# Substitutions in a minibinder against ribosomal RNA large subunit methyltransferase H

The target is ribosomal RNA large subunit methyltransferase H from Pseudomonadota.

Target sequence: MRARLVAVGKAPAWVDEGFSEYASRLPRDCSMELKVVAPRRNQSDEQRLLAEVRRDETAIVFDARGKSLTSAELAEALADWRMAGRNLALLVGGAEGFGAEAWRRAHQVISLSRLTFPHQLTRVIVAEQFYRAWTILAGHPYHRASRAGGHADGR

Starting binder: DDDIELSDDERATLRALLRIMRRPLGLGDDEARLRRVLEDFGMPERYIDVVINFFREYFARRRR

This is the structural model for those sequences.
């Protein structure tokens, strides 16, 4: 399964480097790449994002009004998406967010957090949450360090 | 007014985000600089307060 995270607009270089830090840790059979589209004055950010969804991809929308998932629930969703055998288009909105068309087109609409993060940072947050979900499925110690009030494994 | 308690998952996400931000932005333990960065990104003030409180706890434990 391959995931394409589709975002609108430039972010500072350290943001995209942060995305790559988590995306590079994913295995080949559960990969994530970043696709950044430029905004256009005659087209909404939503329309720009939806136009990037490929026919062989399942669209997942990240929106604050979506379903809030724990890391364990996101890991279950990831397992289900892998079993369905389709690639993913992960859509993160611009400053204006998403409307009815994106909600209608989406297979799922997911909330990253109750906190309203700036839209430019969403790509890093999605990459980190996706990686954390994968580590739960794989039994990798990363997810235990993130949940424990106690000791990380030291790495 | 809003008393947001962070879940373990939200804490993990904030820890990761702040780790990525700290060096390129020169934050060190500078809460005021972090607040200005979050304001410039347009983050709502109530959520900025939550992030600042977490940053303080994570990086600066001994303040008078």
């Amino acid at each position: 399964m391959r995931a394409r995270l589709v975002a609108v607009g430039k972010a500072p270089a350290w943001v995209d480097e942060g995305f790559s830090e988590y995306a590079s840790r994913l295995p080949r059979d559960c990969s994530m790449e970043l696709k950044v589209v430029a905004p256009r004055r005659n087209q909404s950010d939503e329309q720009r994002l939806l136009a990037e969804v490929r026919r062989d991809e399942t669209a997942i929308v990240f929106d604050a009004r979506g379903k809030s998932l724990t890391s364990a629930e996101l890991a279950e969703a990831l397992a289900d998406w892998r079993m369905a055998g389709r690639n993913l288009a992960l859509l993160v909105g611009g400053a204006e967010g998403f409307g009815a068309e994106a909600w209608r087109r989406a297979h799922q609409v997911i909330s990253l957090s109750r906190l309203t993060f700036p839209h430019q940072l969403t790509r890093v947050i999605v990459a980190e949450q996706f990686y954390r979900a994968w580590t739960i499925l794989a039994g990798h110690p990363y997810h235990r360090a993130s949940r424990a009030g106690g000791h990380a494994d030291g790495r | 007014d809003d008393d947001i308690e962070l879940s373990d998952d939200e804490r993990a996400t904030l820890r990761a985000l702040l780790r990525i931000m700290r060096r390129p932005l020169g934050l060190g333990d500078d809460e005021a600089r972090l607040r200005r960065v979050l304001e410039d990104f347009g983050m709502p003030e109530r959520y900025i307060d939550v992030v600042i409180n977490f940053f303080r706890e994570y990086f600066a434990r001994r303040r008078r």

All structures and binding effects described here are predicted by computation, and none is measured.

## 1. I20W/L25V

In the binder's first helix, I20 lies against target W14, G18 and Y22, and L25 also meets W14. Predicted affinity following I20W/L25V turns out lower, so the starting binder remains the incumbent, the best design so far.

Both new residues still touch target W14. The tryptophan trades target Y22 for V15 and V124, while binder E10 loses its salt bridge to target R114. The large ring may displace the helix, though L25V could contribute.

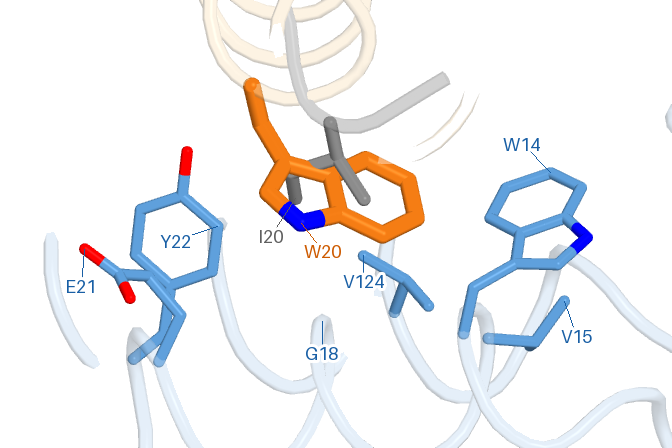
I20W near target W14, G18, Y22 and V124, with the old side chain gray, the new one orange and target residues blue. These views use one predicted model apiece and draw its polar contacts as dashes; the text follows the consensus of the predictions, so the two can differ.

## 2. L6I/D9A/L14A

Binder L6 grazes target R114 and L115, D9 hydrogen-bonds to the side chain and backbone of target S71, and L14 rests on target L115 and F117. Following L6I/D9A/L14A, the binder is predicted to bind far more weakly.

No reliable bound structure emerges. Removing both a polar anchor and a hydrophobic contact is a plausible cause, but their effects cannot be separated.

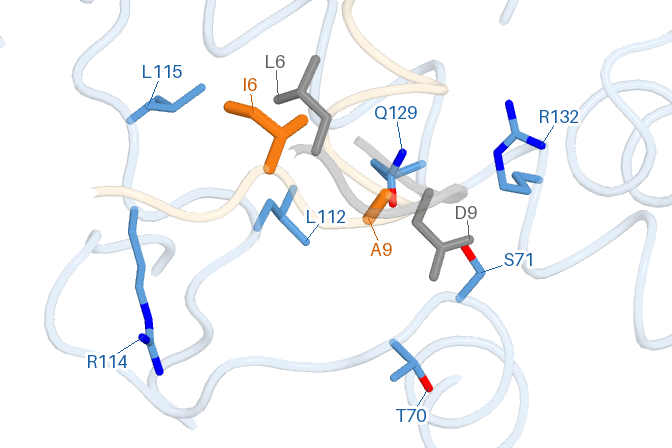
D9A and L6I near target S71, R114, L115 and R132.

## 3. S7D/T13W/L14I

Binder S7 brushes target R114, and L14 covers target L115 and F117. Binder T13 touches target I125 and hydrogen-bonds to E128, Q129 and R132. Relative to the incumbent, S7D/T13W/L14I makes a much poorer predicted binder.

Binder W13 finds target S113, F117, I125 and Q129 but forms none of threonine's hydrogen bonds. Binder I14 hardly reaches its partners, and D7 has none. Bulk at a polar site and altered branching next door may both hurt.

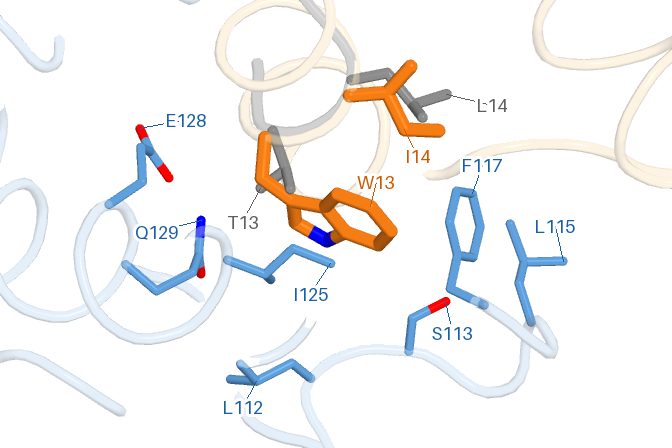
T13W and L14I among target L115, F117, I125 and Q129.

## 4. R19E/F41L

Binder R19 has no lasting contact, while F41, in the second helix, nestles among target W14, P118, Q120 and L121. R19E/F41L is computed to be roughly neutral for binding and is not kept.

Binder E19 stays free, and L41 meets target P12, W14, P118 and L121. This patch apparently accepts a hydrophobic side chain without an aromatic ring.

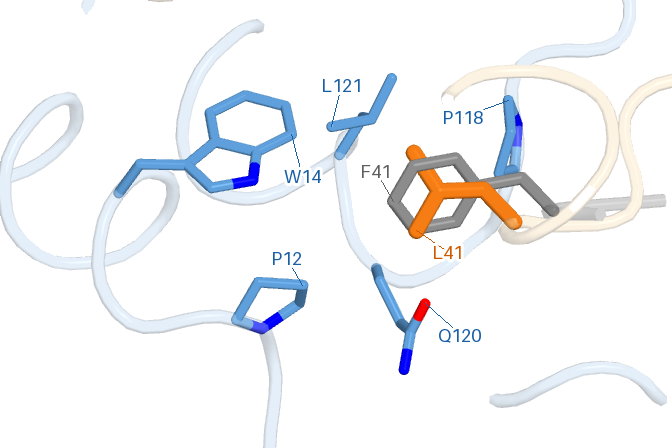
F41L beside target P12, W14, P118 and L121.

## 5. A12H/A16W/P44Y

Binder A12 skims target E128 and R132, A16 touches E128, and loop residue P44 leans on target T116. The A12H/A16W/P44Y variant is a weaker predicted binder than the incumbent.

Binder H12 and W16 hydrogen-bond to target E128 and Y22, respectively. However, binder Y44 leaves the target, and I20 loses target G18 and Y22. The added contacts may not repay those displaced.

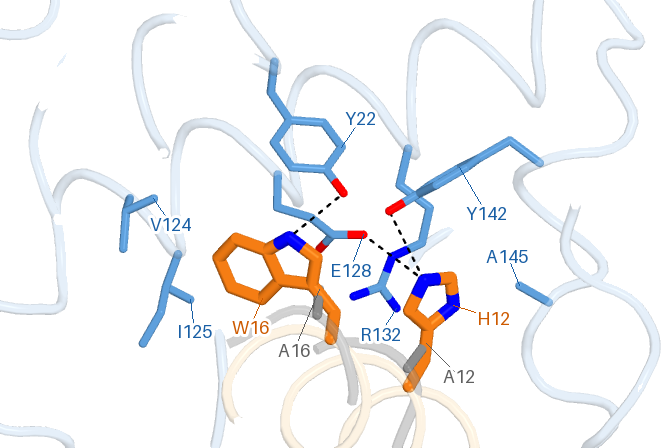
A16W and A12H near target Y22, E128, R132 and Y142.

## 6. A12M/Y47H

Binder A12 only just reaches target E128 and R132. In the third helix, Y47 lies over target L115 and T116 and hydrogen-bonds to the R114 backbone. Modelled affinity following A12M/Y47H turns out higher, and this design becomes the incumbent.

Binder M12 extends across target R132, Y142 and H143. Binder H47 preserves the packing but bonds to the target T116 backbone, and D9 gains a salt bridge to target R132. Methionine's flexible reach or histidine's new hydrogen bond could be responsible.

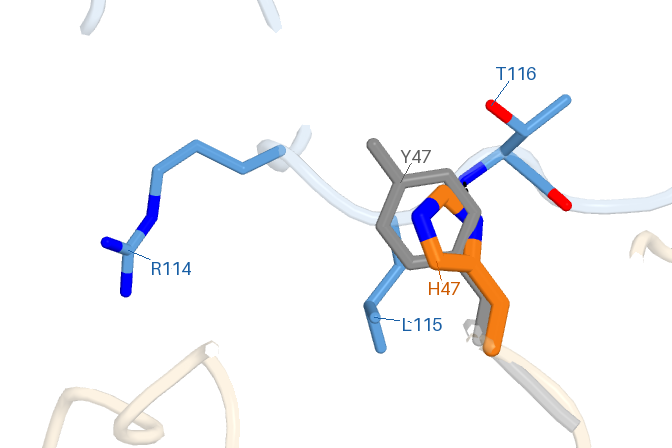
Y47H beside target R114, L115 and T116.

## 7. A16L/R19L/M43Q

Binder A16 touches target E128, R19 is free, and loop residue M43 sits against target F117 and P118. Following A16L/R19L/M43Q, the binder is expected to bind far more weakly.

The complex cannot be modelled with confidence. Glutamine may be too polar for methionine's patch, and leucine may crowd position 16.

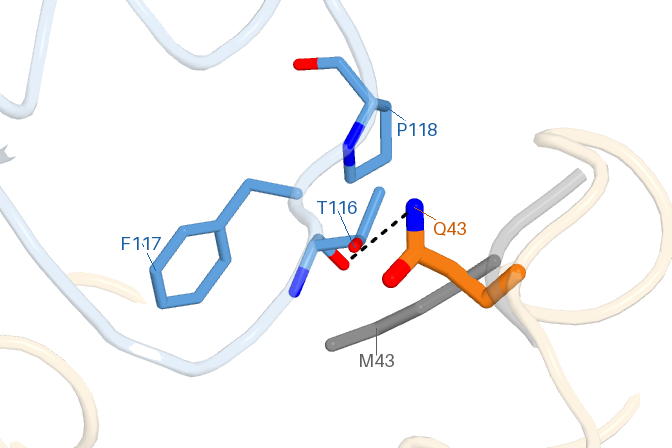
M43Q near target T116, F117 and P118.

## 8. S7A/V50S

Binder S7 grazes target R114, and V50, in the third helix, presses against target L115. Relative to the incumbent, S7A/V50S makes a poorer binder in the prediction.

Binder A7 behaves much as serine does, but S50 scarcely reaches target L115. Losing nonpolar cover over that leucine seems the likelier cause.

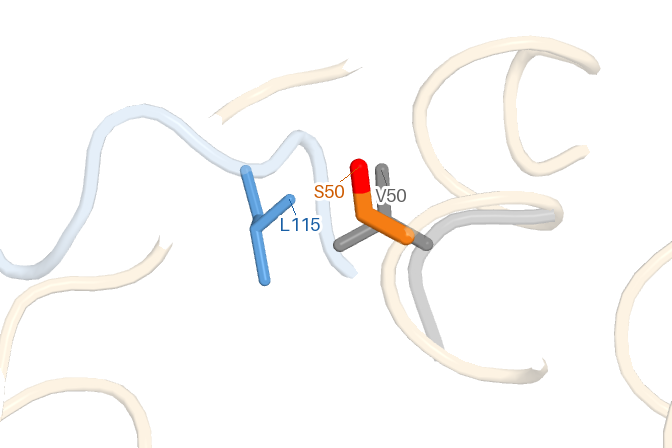
V50S next to target L115.

## 9. E10H/R15N

Binder E10 hydrogen-bonds to target S113 and the R114 backbone, and forms a salt bridge with R114. Binder R15 brushes target A145 and S146. E10H/R15N is predicted to be strongly unfavorable for binding.

Binder H10 merely rests against target S113, and N15 has no steady partner. Losing a carboxylate that accepts hydrogen bonds from this target loop probably matters, although R15N is not excluded.

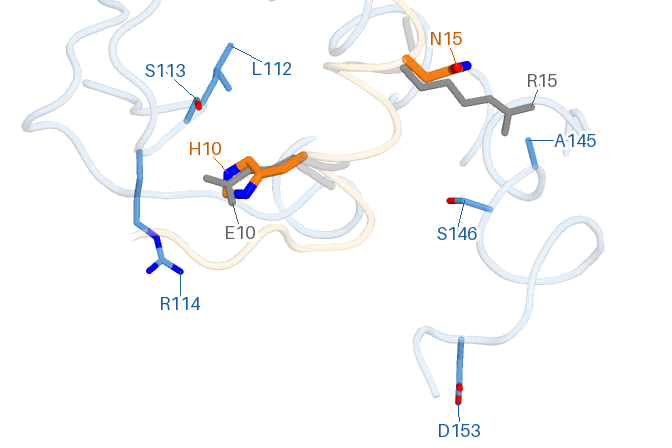
E10H and R15N near target S113, R114, A145 and S146.

## 10. R19E/H47R

Binder R19 is unengaged, while H47 contacts target L115 and T116 and bonds to the latter's backbone. The R19E/H47R variant is computed to be a weaker binder than the incumbent.

Binder E19 remains free, R47 retains only target L115, and binder P44 and V50 lose their hold on the same loop. Since R19E is tolerated in design 4, the long, charged arginine is the likelier problem.

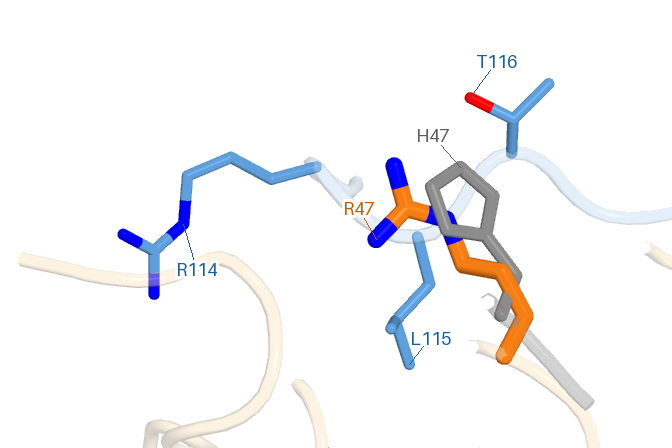
H47R beside target R114, L115 and T116.

## 11. L14A/H47Y

Binder L14 lies against target L115 and F117, and H47 against target L115 and T116. Predicted affinity following L14A/H47Y turns out far lower.

Binder A14 no longer reaches the target, and L17 loses target F117. Binder Y47 touches target L115 and F117 without a hydrogen bond. Tyrosine serves in the starting binder, so the gap left by alanine probably explains much of the drop.

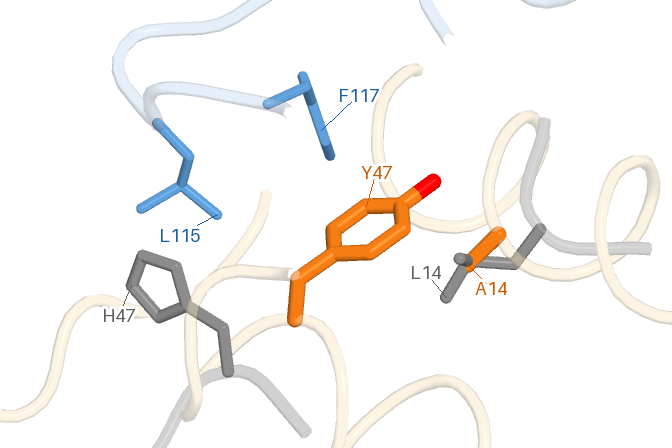
H47Y and L14A near target L115 and F117, with the old binder laid onto the new pose.

## 12. D9Y/L14F/P24Y

Binder D9 bonds to target S71 and R132, L14 meets target L115 and F117, and P24 touches target W14. Following D9Y/L14F/P24Y, the binder is modelled to bind more weakly.

Binder F14 keeps leucine's partners, while Y9 and Y24 hydrogen-bond to target Q129 and E21, respectively. These gains may fail to replace aspartate's hydrogen bonds and salt bridge.

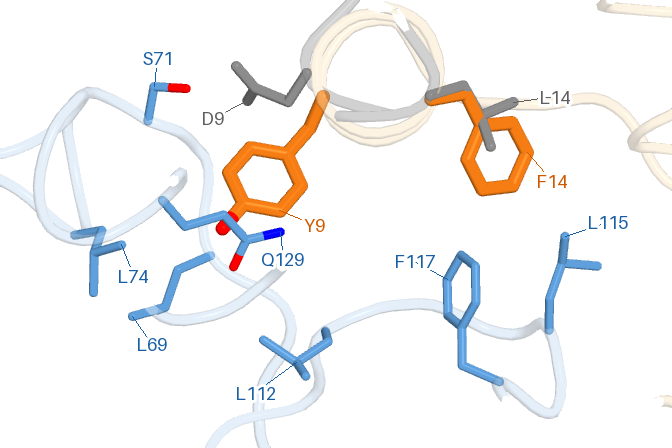
D9Y and L14F among target S71, L115, F117 and Q129.

## 13. E10Y/R15V/I20N

Binder E10 bonds to target S113 and R114, R15 skims target A145 and S146, and I20 covers target W14, G18 and Y22. Relative to the incumbent, E10Y/R15V/I20N is predicted to make a much poorer binder.

Binder Y10 touches target S113 and F117 without polar bonds, V15 is free, and N20 makes only glancing contact. Binder D9 also loses target R132. The helix seems to give up polar and hydrophobic anchors together.

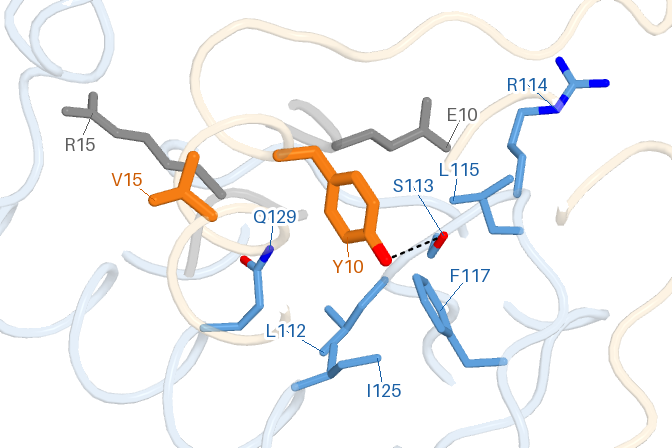
E10Y and R15V with target S113, R114, L115 and F117.

## 14. R19E/I20V/E39R

Of binder R19, I20 and E39, only I20 steadily meets the target, at W14, G18 and Y22. R19E/I20V/E39R is expected to be about neutral for binding and is not carried forward.

Binder V20 keeps target W14 and G18, suggesting that its reach to Y22 is dispensable. Neither reversed charge finds a partner.

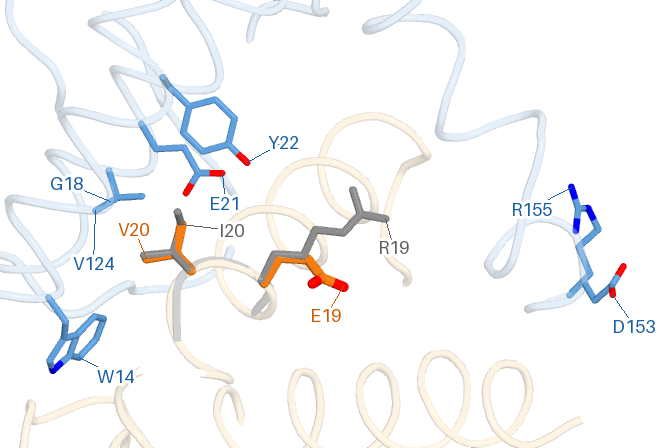
I20V and R19E near target W14, G18, E21 and Y22.

## 15. E10H/R19H/F41Y

Binder E10 holds target S113 and R114, R19 is free, and F41 contacts target P12, W14, P118, Q120 and L121. The E10H/R19H/F41Y variant is a weaker predicted binder than the incumbent.

Binder H10 exchanges glutamate's polar bonds for a hydrogen bond to the target L112 backbone. Binder H19 stays free, and Y41 keeps only target W14 and P118. Both the missing acid and a hydroxyl in a largely nonpolar patch may cost something.

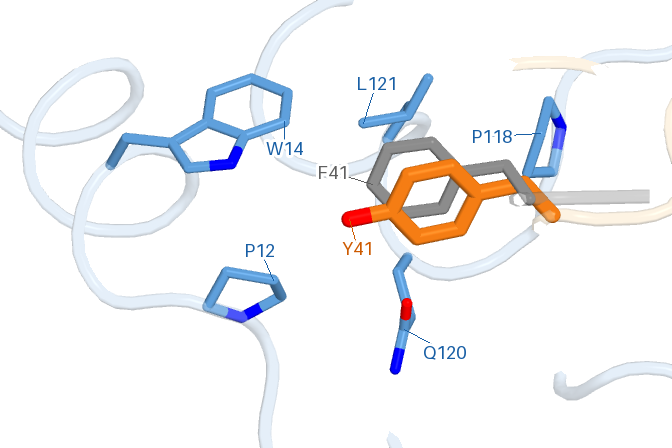
F41Y among target P12, W14, P118, Q120 and L121.

## 16. E10D/I20V/F59I

Binder E10 bonds to target S113 and R114, I20 meets target W14, G18 and Y22, and third-helix F59 has no steady contact. Computed affinity following E10D/I20V/F59I turns out higher, making this design the incumbent.

Binder D10 keeps the hydrogen bond to target S113 but loses R114, so that salt bridge appears unnecessary. Binder V20 retains target W14 and G18, I59 stays off the interface, and T13 gains target F117. These contacts do not clearly explain the improvement, and no single substitution can be credited.

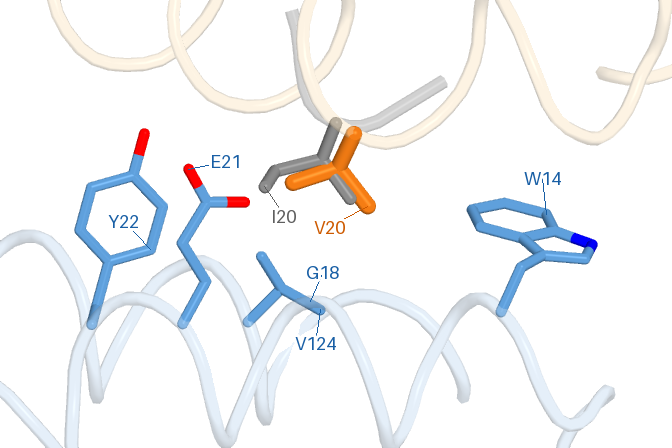
I20V beside target W14, G18 and Y22.

## 17. T13S/R61T

Binder T13 touches target F117 and I125 and hydrogen-bonds to Q129 and R132, while R61 grazes target G149. Following T13S/R61T, the binder is predicted to bind about as strongly as before, and the incumbent stays.

Binder S13 loses target F117 but keeps both hydrogen bonds, and T61 is free. The hydroxyl seems to matter more than threonine's methyl group.

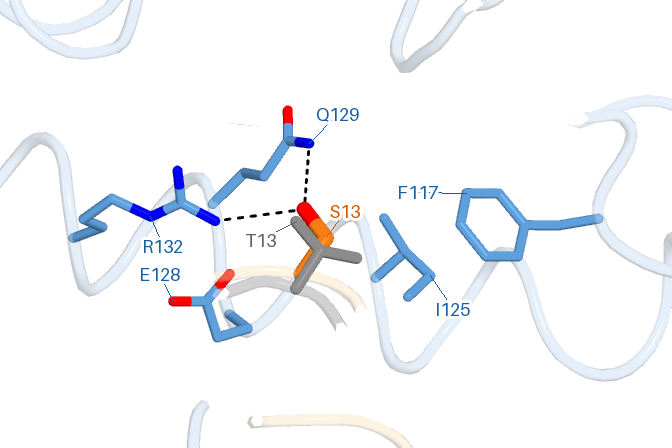
T13S near target F117, I125, Q129 and R132.

## 18. T13D/V51Y

Binder T13 sits among target F117, I125, Q129 and R132, while third-helix V51 has no lasting partner. Relative to the incumbent, T13D/V51Y makes a poorer predicted binder.

Binder D13 forms a salt bridge with target R132 but lies near the like-charged E128. Binder Y51 bonds to the target T116 backbone, while L6, D10 and L14 lose target L115, S113 and F117, respectively. Repulsion or tyrosine's bulk may unsettle the fit.

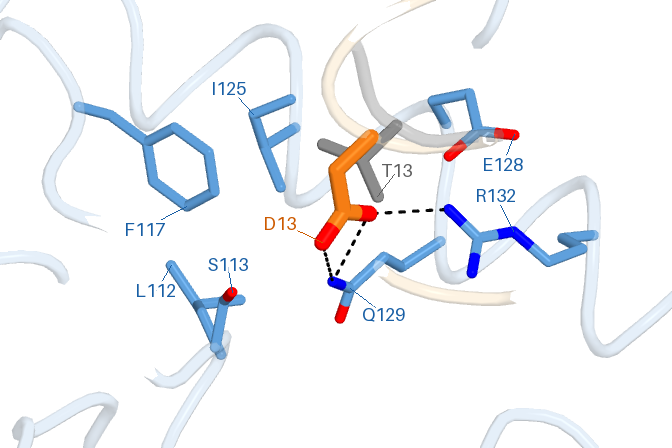
T13D among target F117, E128, Q129 and R132.

## 19. S7T/R11K/T13D

Binder S7 and R11 have no steady contacts in the incumbent, and T13 bonds to target Q129 and R132. S7T/R11K/T13D is modelled as roughly neutral for binding and is not kept.

Binder T7 brushes target R114, K11 stays free, and D13 again pairs with target R132 near E128. Attraction and repulsion may offset each other, which suggests that V51Y contributes to the loss in design 18.

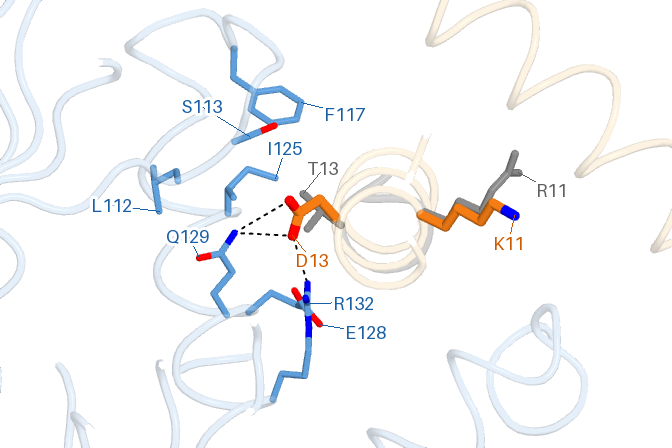
T13D and R11K with target I125, E128, Q129 and R132.

## What the target wants from a binder

The best design overall is design 16, which carries E10D/A12M/I20V/Y47H/F59I. It is predicted to bind far better than the starting binder, with a confidently modelled interface.

Final binder: DDDIELSDDDRMTLRALLRVMRRPLGLGDDEARLRRVLEDFGMPERHIDVVINFFREYIARRRR

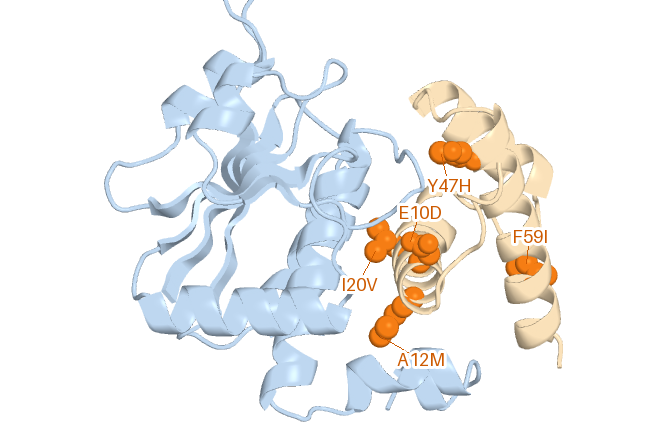
The final complex, with the target pale blue, the binder pale orange and side chains that differ from the start as orange spheres.

Because every design combines substitutions, preferences at single positions are inferences. The predictions favor polar anchors early in the binder's first helix: aspartate at 9 for target S71 and R132, an acid at 10 for target S113, and a small hydrogen-bonding residue at 13 for target Q129 and R132. Methionine at 12, reaching target Y142 and H143, is favored together with histidine at 47, which bonds to the target T116 backbone.

They also favor continuous nonpolar cover. Binder L14, L17, M43, P44 and V50 line the target loop from L115 to P118. Around target W14, binder M21, P24 and L25 are joined by valine or isoleucine at 20 and phenylalanine or leucine at 41.

The predictions disfavor designs that remove the acids at 9 or 10, shrink L14, put polar groups at 20, 41, 43 or 50, place arginine at 47, or bring tryptophan into 13, 16 or 20. Extra contacts from larger side chains tend not to help when they displace existing ones.